# Side-chain swaps in a nanobody against an ant GIY-YIG domain protein

An aspartate in an acidic loop stood out on the target, a GIY-YIG domain-containing protein from Ooceraea biroi, because both CDR2 and CDR3 of the starting nanobody reached it. All structures and effects on binding described here were computed, not measured.

Target sequence: MSYNQVDRNNGKECITIPYIKNLSENIERILRGVGFKVLFTIPKKLDRMIRRGKDTLPKDKQTNVVYRINCLQCDASYVGQTKRHVETRLKEHRADVKKVVSDQSVVSKHRLTFNHEFDWSDPDVLHRDAFNRRREIAEMYFIKKQDRPVNLQKDTDSLPGVYDSIIRRT

Starting nanobody: QVQLVESGGGLVRPGGSLRLSCAASGSFLGIPSYGWYRQAPGKQRELVARINSRGITYYADSVKGRFTISRDNAKNAVYLQMNSLKPEDTAVYYCNAKTYSSTYKTYWGQGTQVTVSS

A model of the two together, with the target as the first chain:
């Protein structure tokens, strides 16, 4: 089942998406501004997950995150998500240039095409969510919010197309 | 609304030194990453040096060993000490800041001219 269903009852288009703390309010405001009615679903397993007011772990040690790394030479960025430590995923990205060209990630292709390098030591944590589907939606949101993402356009295909231009304007 | 203001550019003889400063008006959310970039006439803007929020630095090969980037978080400022200047270092130098968070933003200064000539 897709989270991206659109309901056209009541003469307005309705869109149903899972609730994502600290992100859904912005999405709702934007979509209401263009005439959509937004309905949020709450995951059934939002039980006694303890949320700390601050996270004291270094950004590269965090898990279950949407993260961003920036190119050193230009304004390009890459957004990804991981359930593991961010540093584990970054080591994989860094080593990816050793693969055959057809298997290389977009990060590796940027590094090789332009002779550029990413700041591996200072990732930005954009969102933290232990629930995989919310983390995937957040990843797509943040990819579309970057000015110059190196991500493939297909990485956001699960997000309804109505988001594309609206997200970029915010 | 953060604005970056560079200072310290000017005319200097080969072998001389200059110190560029860049101060932010207003406050960033968190500790930004700062960089210095330069653009010579007819050339593309290029990375000179960058210092990230953890204090780790990066330098272009052409300036390594001669230039030093540093930051003062209390003053929201970044500096570029340029030693052993060469005519090839002549360019407009731009300060850059990148913030972290869900509201990621990139800021550029207006630039300061550095001219290295006899």

Numbering is sequential along each chain, not by an antibody scheme. Initially, the binder's CDR2 lay against target D119, S121 and D122, its framework residues Y37 and L47 met target L72, and its CDR3 extended toward target R68 and F142. Each mutant was made from the running best, beginning with this design.

1. When introduced into this binder, S102->I/Y104->L had essentially no effect on predicted binding. In CDR3, I102 still rested against target F142 and added backbone hydrogen bonds to target R68 and Q146, while L104 touched target N70 as well as R68. The backbone of binder S101 switched from target D124 to R68. The extra contacts brought no evident benefit, and neither swap was kept.

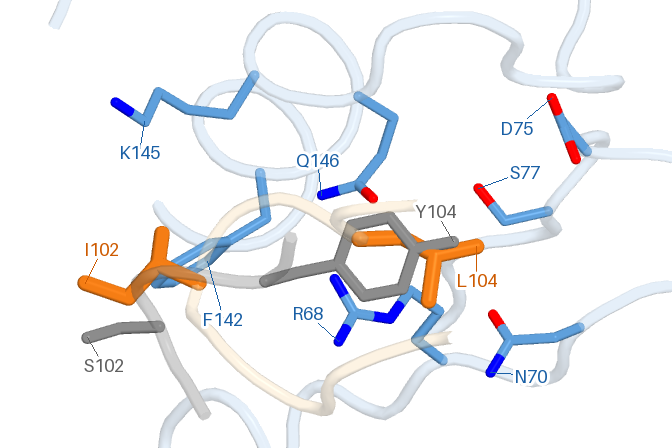
S102->I/Y104->L, with old side chains gray, new ones orange, and target residues including R68, F142 and Q146 blue. Dashes in these pictures mark polar contacts in a single prediction; some don't hold up in repeat predictions, and the text doesn't count them.

2. S53->Y/Y100->M yielded a binder expected to grip the target far less firmly than the running best. S53 in CDR2 and Y100 in CDR3 had both hydrogen-bonded to target D122. The mutant could not be placed reliably and was dropped. Tyrosine may have been too bulky for the serine's place, although methionine also lacked the hydroxyl of Y100.

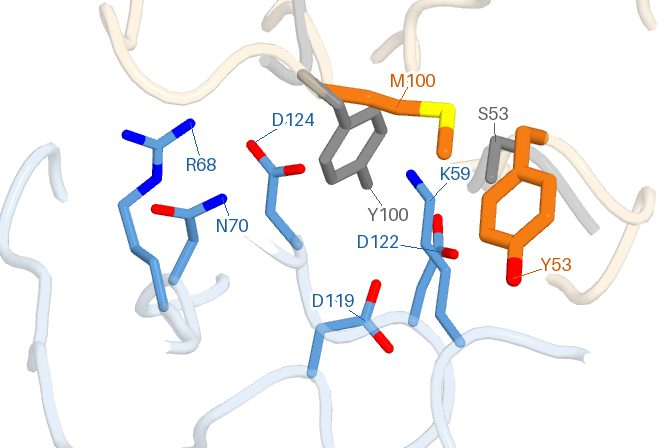
S53->Y/Y100->M laid onto the earlier pose, near target D122 and D124.

3. For N52->S/R54->T, predicted affinity went sharply down. In CDR2, N52 had hydrogen-bonded to target D119 and S121, while R54 had formed a salt bridge with target D60 and a bond to the S121 backbone. The shorter replacements plausibly fell short of these partners, but no dependable complex emerged to confirm this.

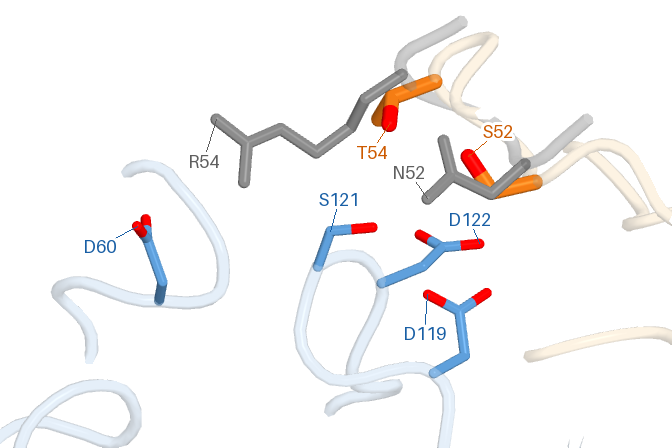
N52->S/R54->T beside target D60, D119, S121 and D122.

4. N52->G/Y58->M left the nanobody a much weaker predicted binder. Both original CDR2 residues had hydrogen-bonded to target D119 and S121, and Y58 had also leaned on target L72. The mutant's position was uncertain, but neither glycine nor methionine offered a side chain suited to that polar network.

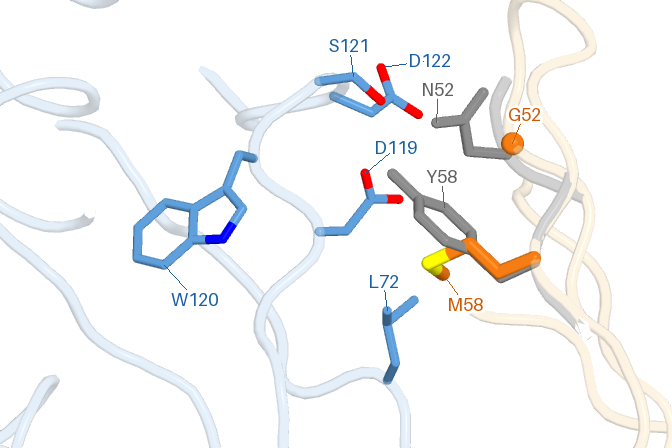
N52->G/Y58->M superimposed on the earlier pose, near target L72, D119 and S121.

5. When introduced into the running best, K98->H/S102->L impaired modelled binding. In CDR3, K98 had hydrogen-bonded to the backbone of target C71 and C74, whereas the shorter histidine engaged target N70. Binder position 102 exchanged target F142 for L126. Either the lost reach or the relocated packing could have been responsible.

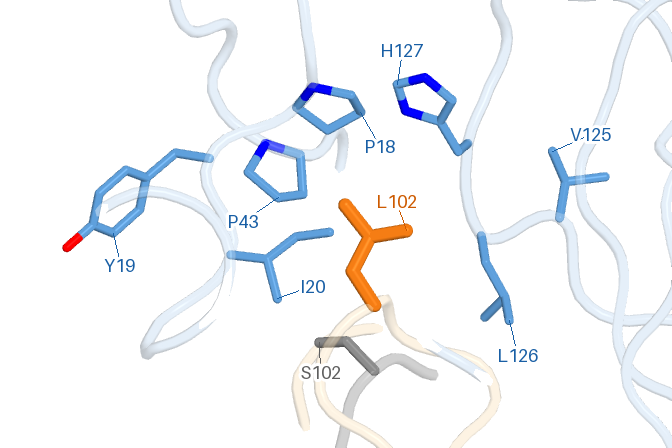
S102->L among target residues including V125, L126 and H127.

6. N52->D/S53->I yielded a binder predicted to hold the target far more loosely than the running best. No trustworthy binding arrangement was found. Aspartate would have brought negative charge beside target D119 and D122, and isoleucine would have removed the hydroxyl that bonded to D122, so both swaps were plausible culprits.

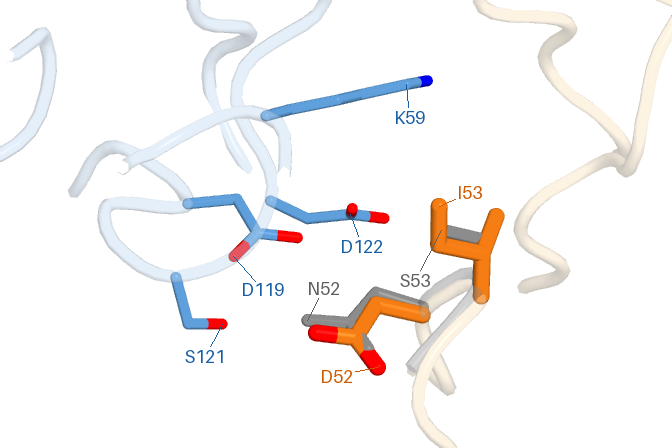
N52->D/S53->I laid onto the earlier pose, beside target D119, S121 and D122.

7. With Y58->M/Y100->D, computed affinity fell steeply. M58 preserved the contact with target L72 but lost the hydrogen bonds to target D119 and S121. D100 gained a salt bridge with target K59, yet sat near the like charge of target D124. Binder S53 and S101 also lost backbone bonds. Repulsion and missing bonds probably outweighed the new ion pair.

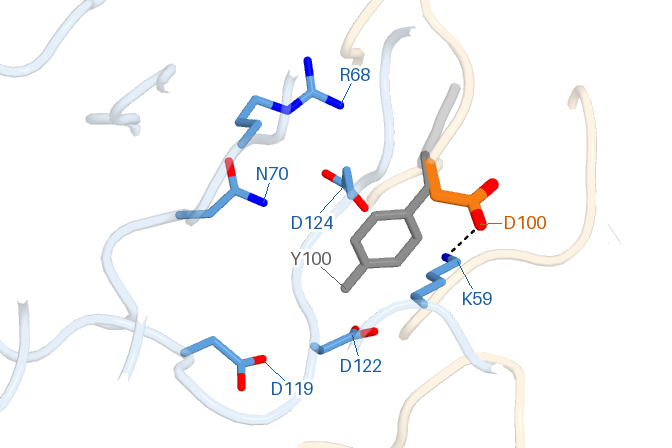
Y100->D near target K59, D122 and D124.

8. N52->K/Y58->V made the nanobody a far weaker binder in the prediction, with no well-defined placement. Lysine might have seemed a match for an acidic loop, but was perhaps too long to replace asparagine against target D119 and S121. Valine, meanwhile, could not supply the tyrosine's hydrogen bonds.

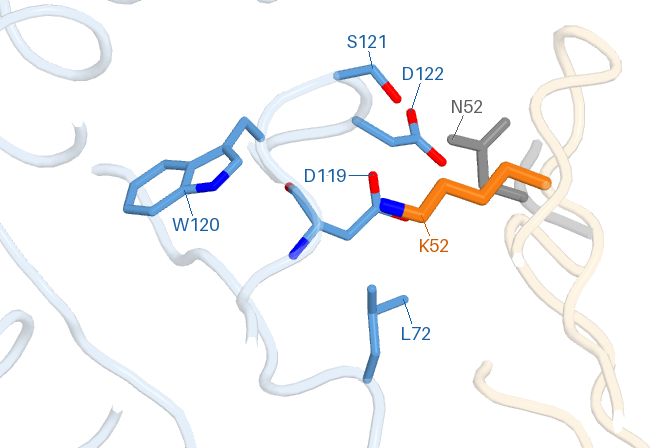
N52->K superimposed on the earlier pose, near target D119, S121 and D122.

9. Introducing Y58->S/T99->N impaired predicted binding. S58 only grazed target L72 and no longer bonded to target D119 or S121, while CDR3 position 99 stayed marginal to the interface. New contacts elsewhere, including binder R50 against target L72, did not compensate. The likelier cause was the lost ring, which had provided packing and carried a hydroxyl out to the loop.

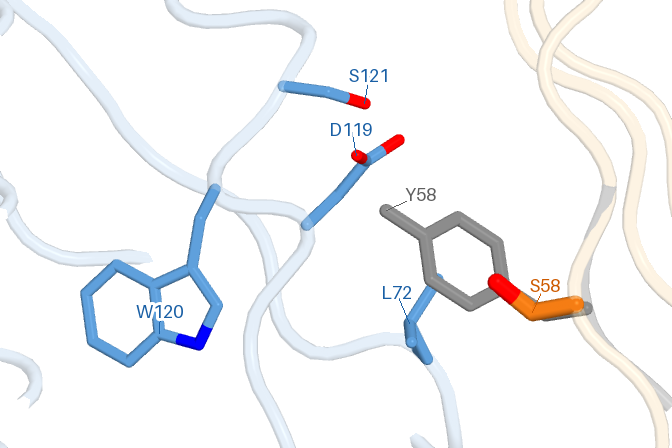
Y58->S beside target L72, D119, W120 and S121.

10. Y100->L/S101->N yielded a binder expected to grip about as firmly as the running best, which stayed in place. In CDR3, L100 lay against target D124 but gave up D122, and N101 made no lasting contact. Binder R50 and Y104 gained packing with target L72 and K145, respectively. The hydrogen bond from Y100 therefore appeared dispensable.

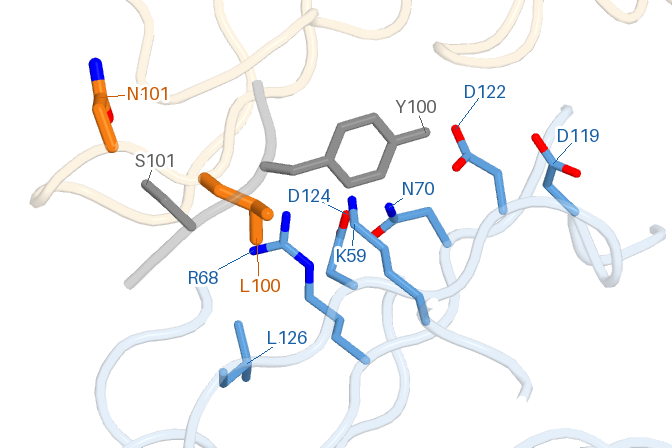
Y100->L/S101->N near target R68, D122 and D124.

11. For N52->H/T106->R, predicted affinity dropped sharply, and the complex was poorly defined. T106 in CDR3 had merely brushed target D75, whereas N52 had bonded to target D119 and S121. A poorly fitting histidine ring was a reasonable explanation, though the bulky arginine could not be excluded.

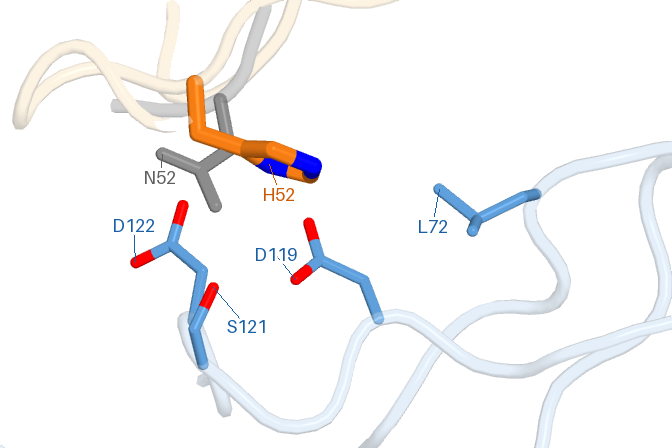
N52->H laid onto the earlier pose, beside target D119, S121 and D122.

12. Y58->E/Y104->M left the nanobody a much poorer predicted binder, without a reliable orientation on the target. Glutamate removed the ring that had covered target L72 and probably placed negative charge near target D119. The cost of replacing Y104, which had rested on target R68, could not be separated out.

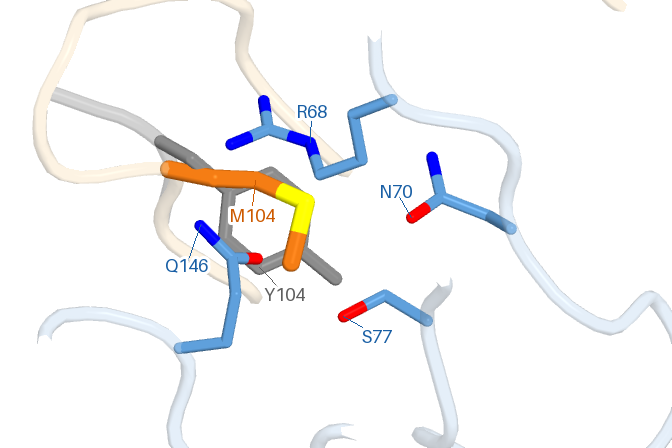
Y104->M superimposed on the earlier pose, near target R68, N70 and Q146.

13. When introduced into this binder, Y58->A/Y100->F severely impaired modelled binding, leaving no dependable contacts to read. Phenylalanine lacked the hydroxyl for target D122, but so had the leucine tolerated in mutant 10. Suspicion thus fell mainly on alanine, which was too small to span target L72 and D119.

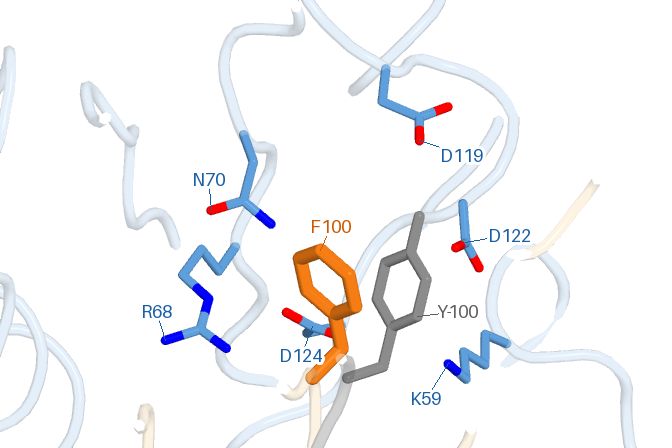
Y100->F beside target K59, D122 and D124.

14. Y104->L/T106->S yielded a binder predicted to grip more firmly than the running best, and both CDR3 swaps were carried forward. S106 hydrogen-bonded to target D75, which threonine had hardly reached. L104 kept target R68, adding packing with N70 and a backbone bond to Q146. The backbones of binder S101 and S102 now bonded to target R68, with S101 releasing target D124. Since Y104->L had brought no gain alongside I102 in mutant 1, serine at 106, at 102 or at both probably mattered.

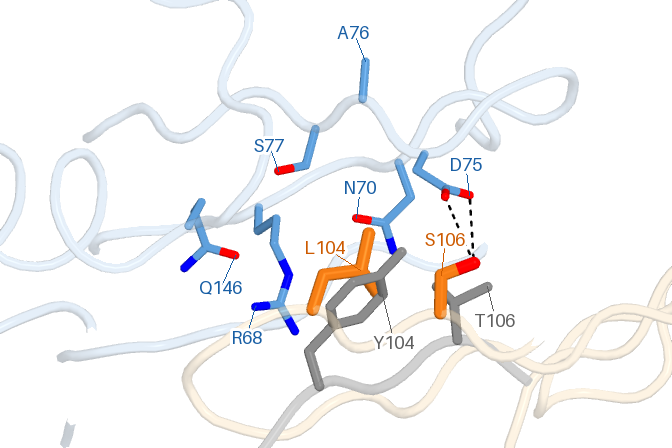
Y104->L/T106->S near target R68, N70, D75 and Q146.

15. With P32->K/K98->R, predicted affinity went up, and this mutant became the running best. P32 in CDR1 had made no stable contact, whereas K32 formed salt bridges with target D122 and D124, despite the nearby positive charge of target K59. R98 retained the bonds to the backbone of target C71 and C74 and added a salt bridge with target D75. Binder Y37 and R50 gained bonds to the target backbone, while Y100 let go of target D122. Both swaps plausibly helped by matching acidic residues, but neither was tested alone.

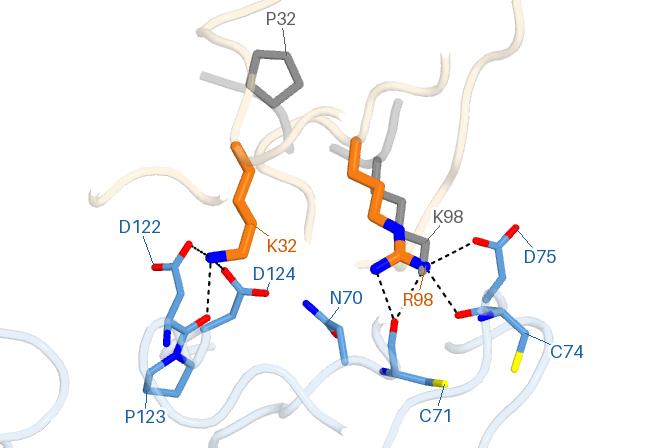
P32->K/K98->R beside target C71, C74, D75, D122 and D124.

The best design overall carried P32->K/K98->R/Y104->L/T106->S and was predicted to bind far better than the starting nanobody, with a confidently modelled interface.

Final sequence: QVQLVESGGGLVRPGGSLRLSCAASGSFLGIKSYGWYRQAPGKQRELVARINSRGITYYADSVKGRFTISRDNAKNAVYLQMNSLKPEDTAVYYCNARTYSSTLKSYWGQGTQVTVSS

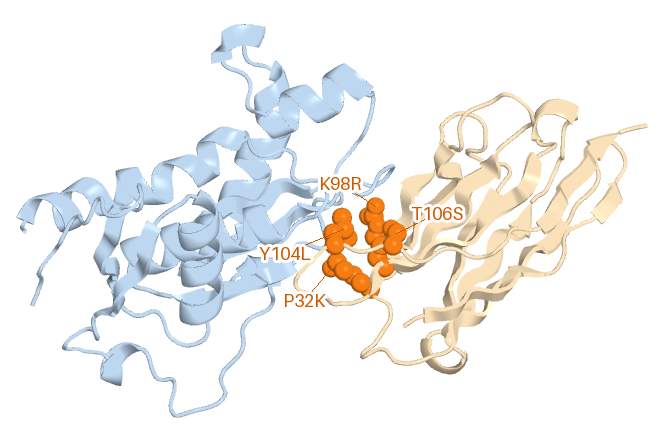
The whole final complex, with the target pale blue, the binder pale orange and the changed side chains as orange spheres.

The predictions favored a binder that kept its CDR2 intact: a compact, neutral amide at 52 for target D119 and S121, a small hydroxyl at 53 for target D122, arginine at 54 for the target S121 backbone, and tyrosine at 58 against target L72. In the final model, that tyrosine's hydrogen bond went to target Q73, and binder Y37, L47 and R50 helped hold the same loop. Every mutant altering binder 52 or 58 fared worse, although each carried a second swap.

Around this core, the predictions favored long, positive side chains at binder 32, facing target D122 and D124, and at 98, facing target D75. They also favored leucine at 104 against target R68 and N70, together with serine at 106 for target D75. Binder positions 100 to 102 tolerated some uncharged replacements. The changes to avoid, as far as paired swaps could show, were acidic residues facing the target's aspartates, extra bulk at 52 or 53, and shorter side chains at 52, 54, 58 or 98.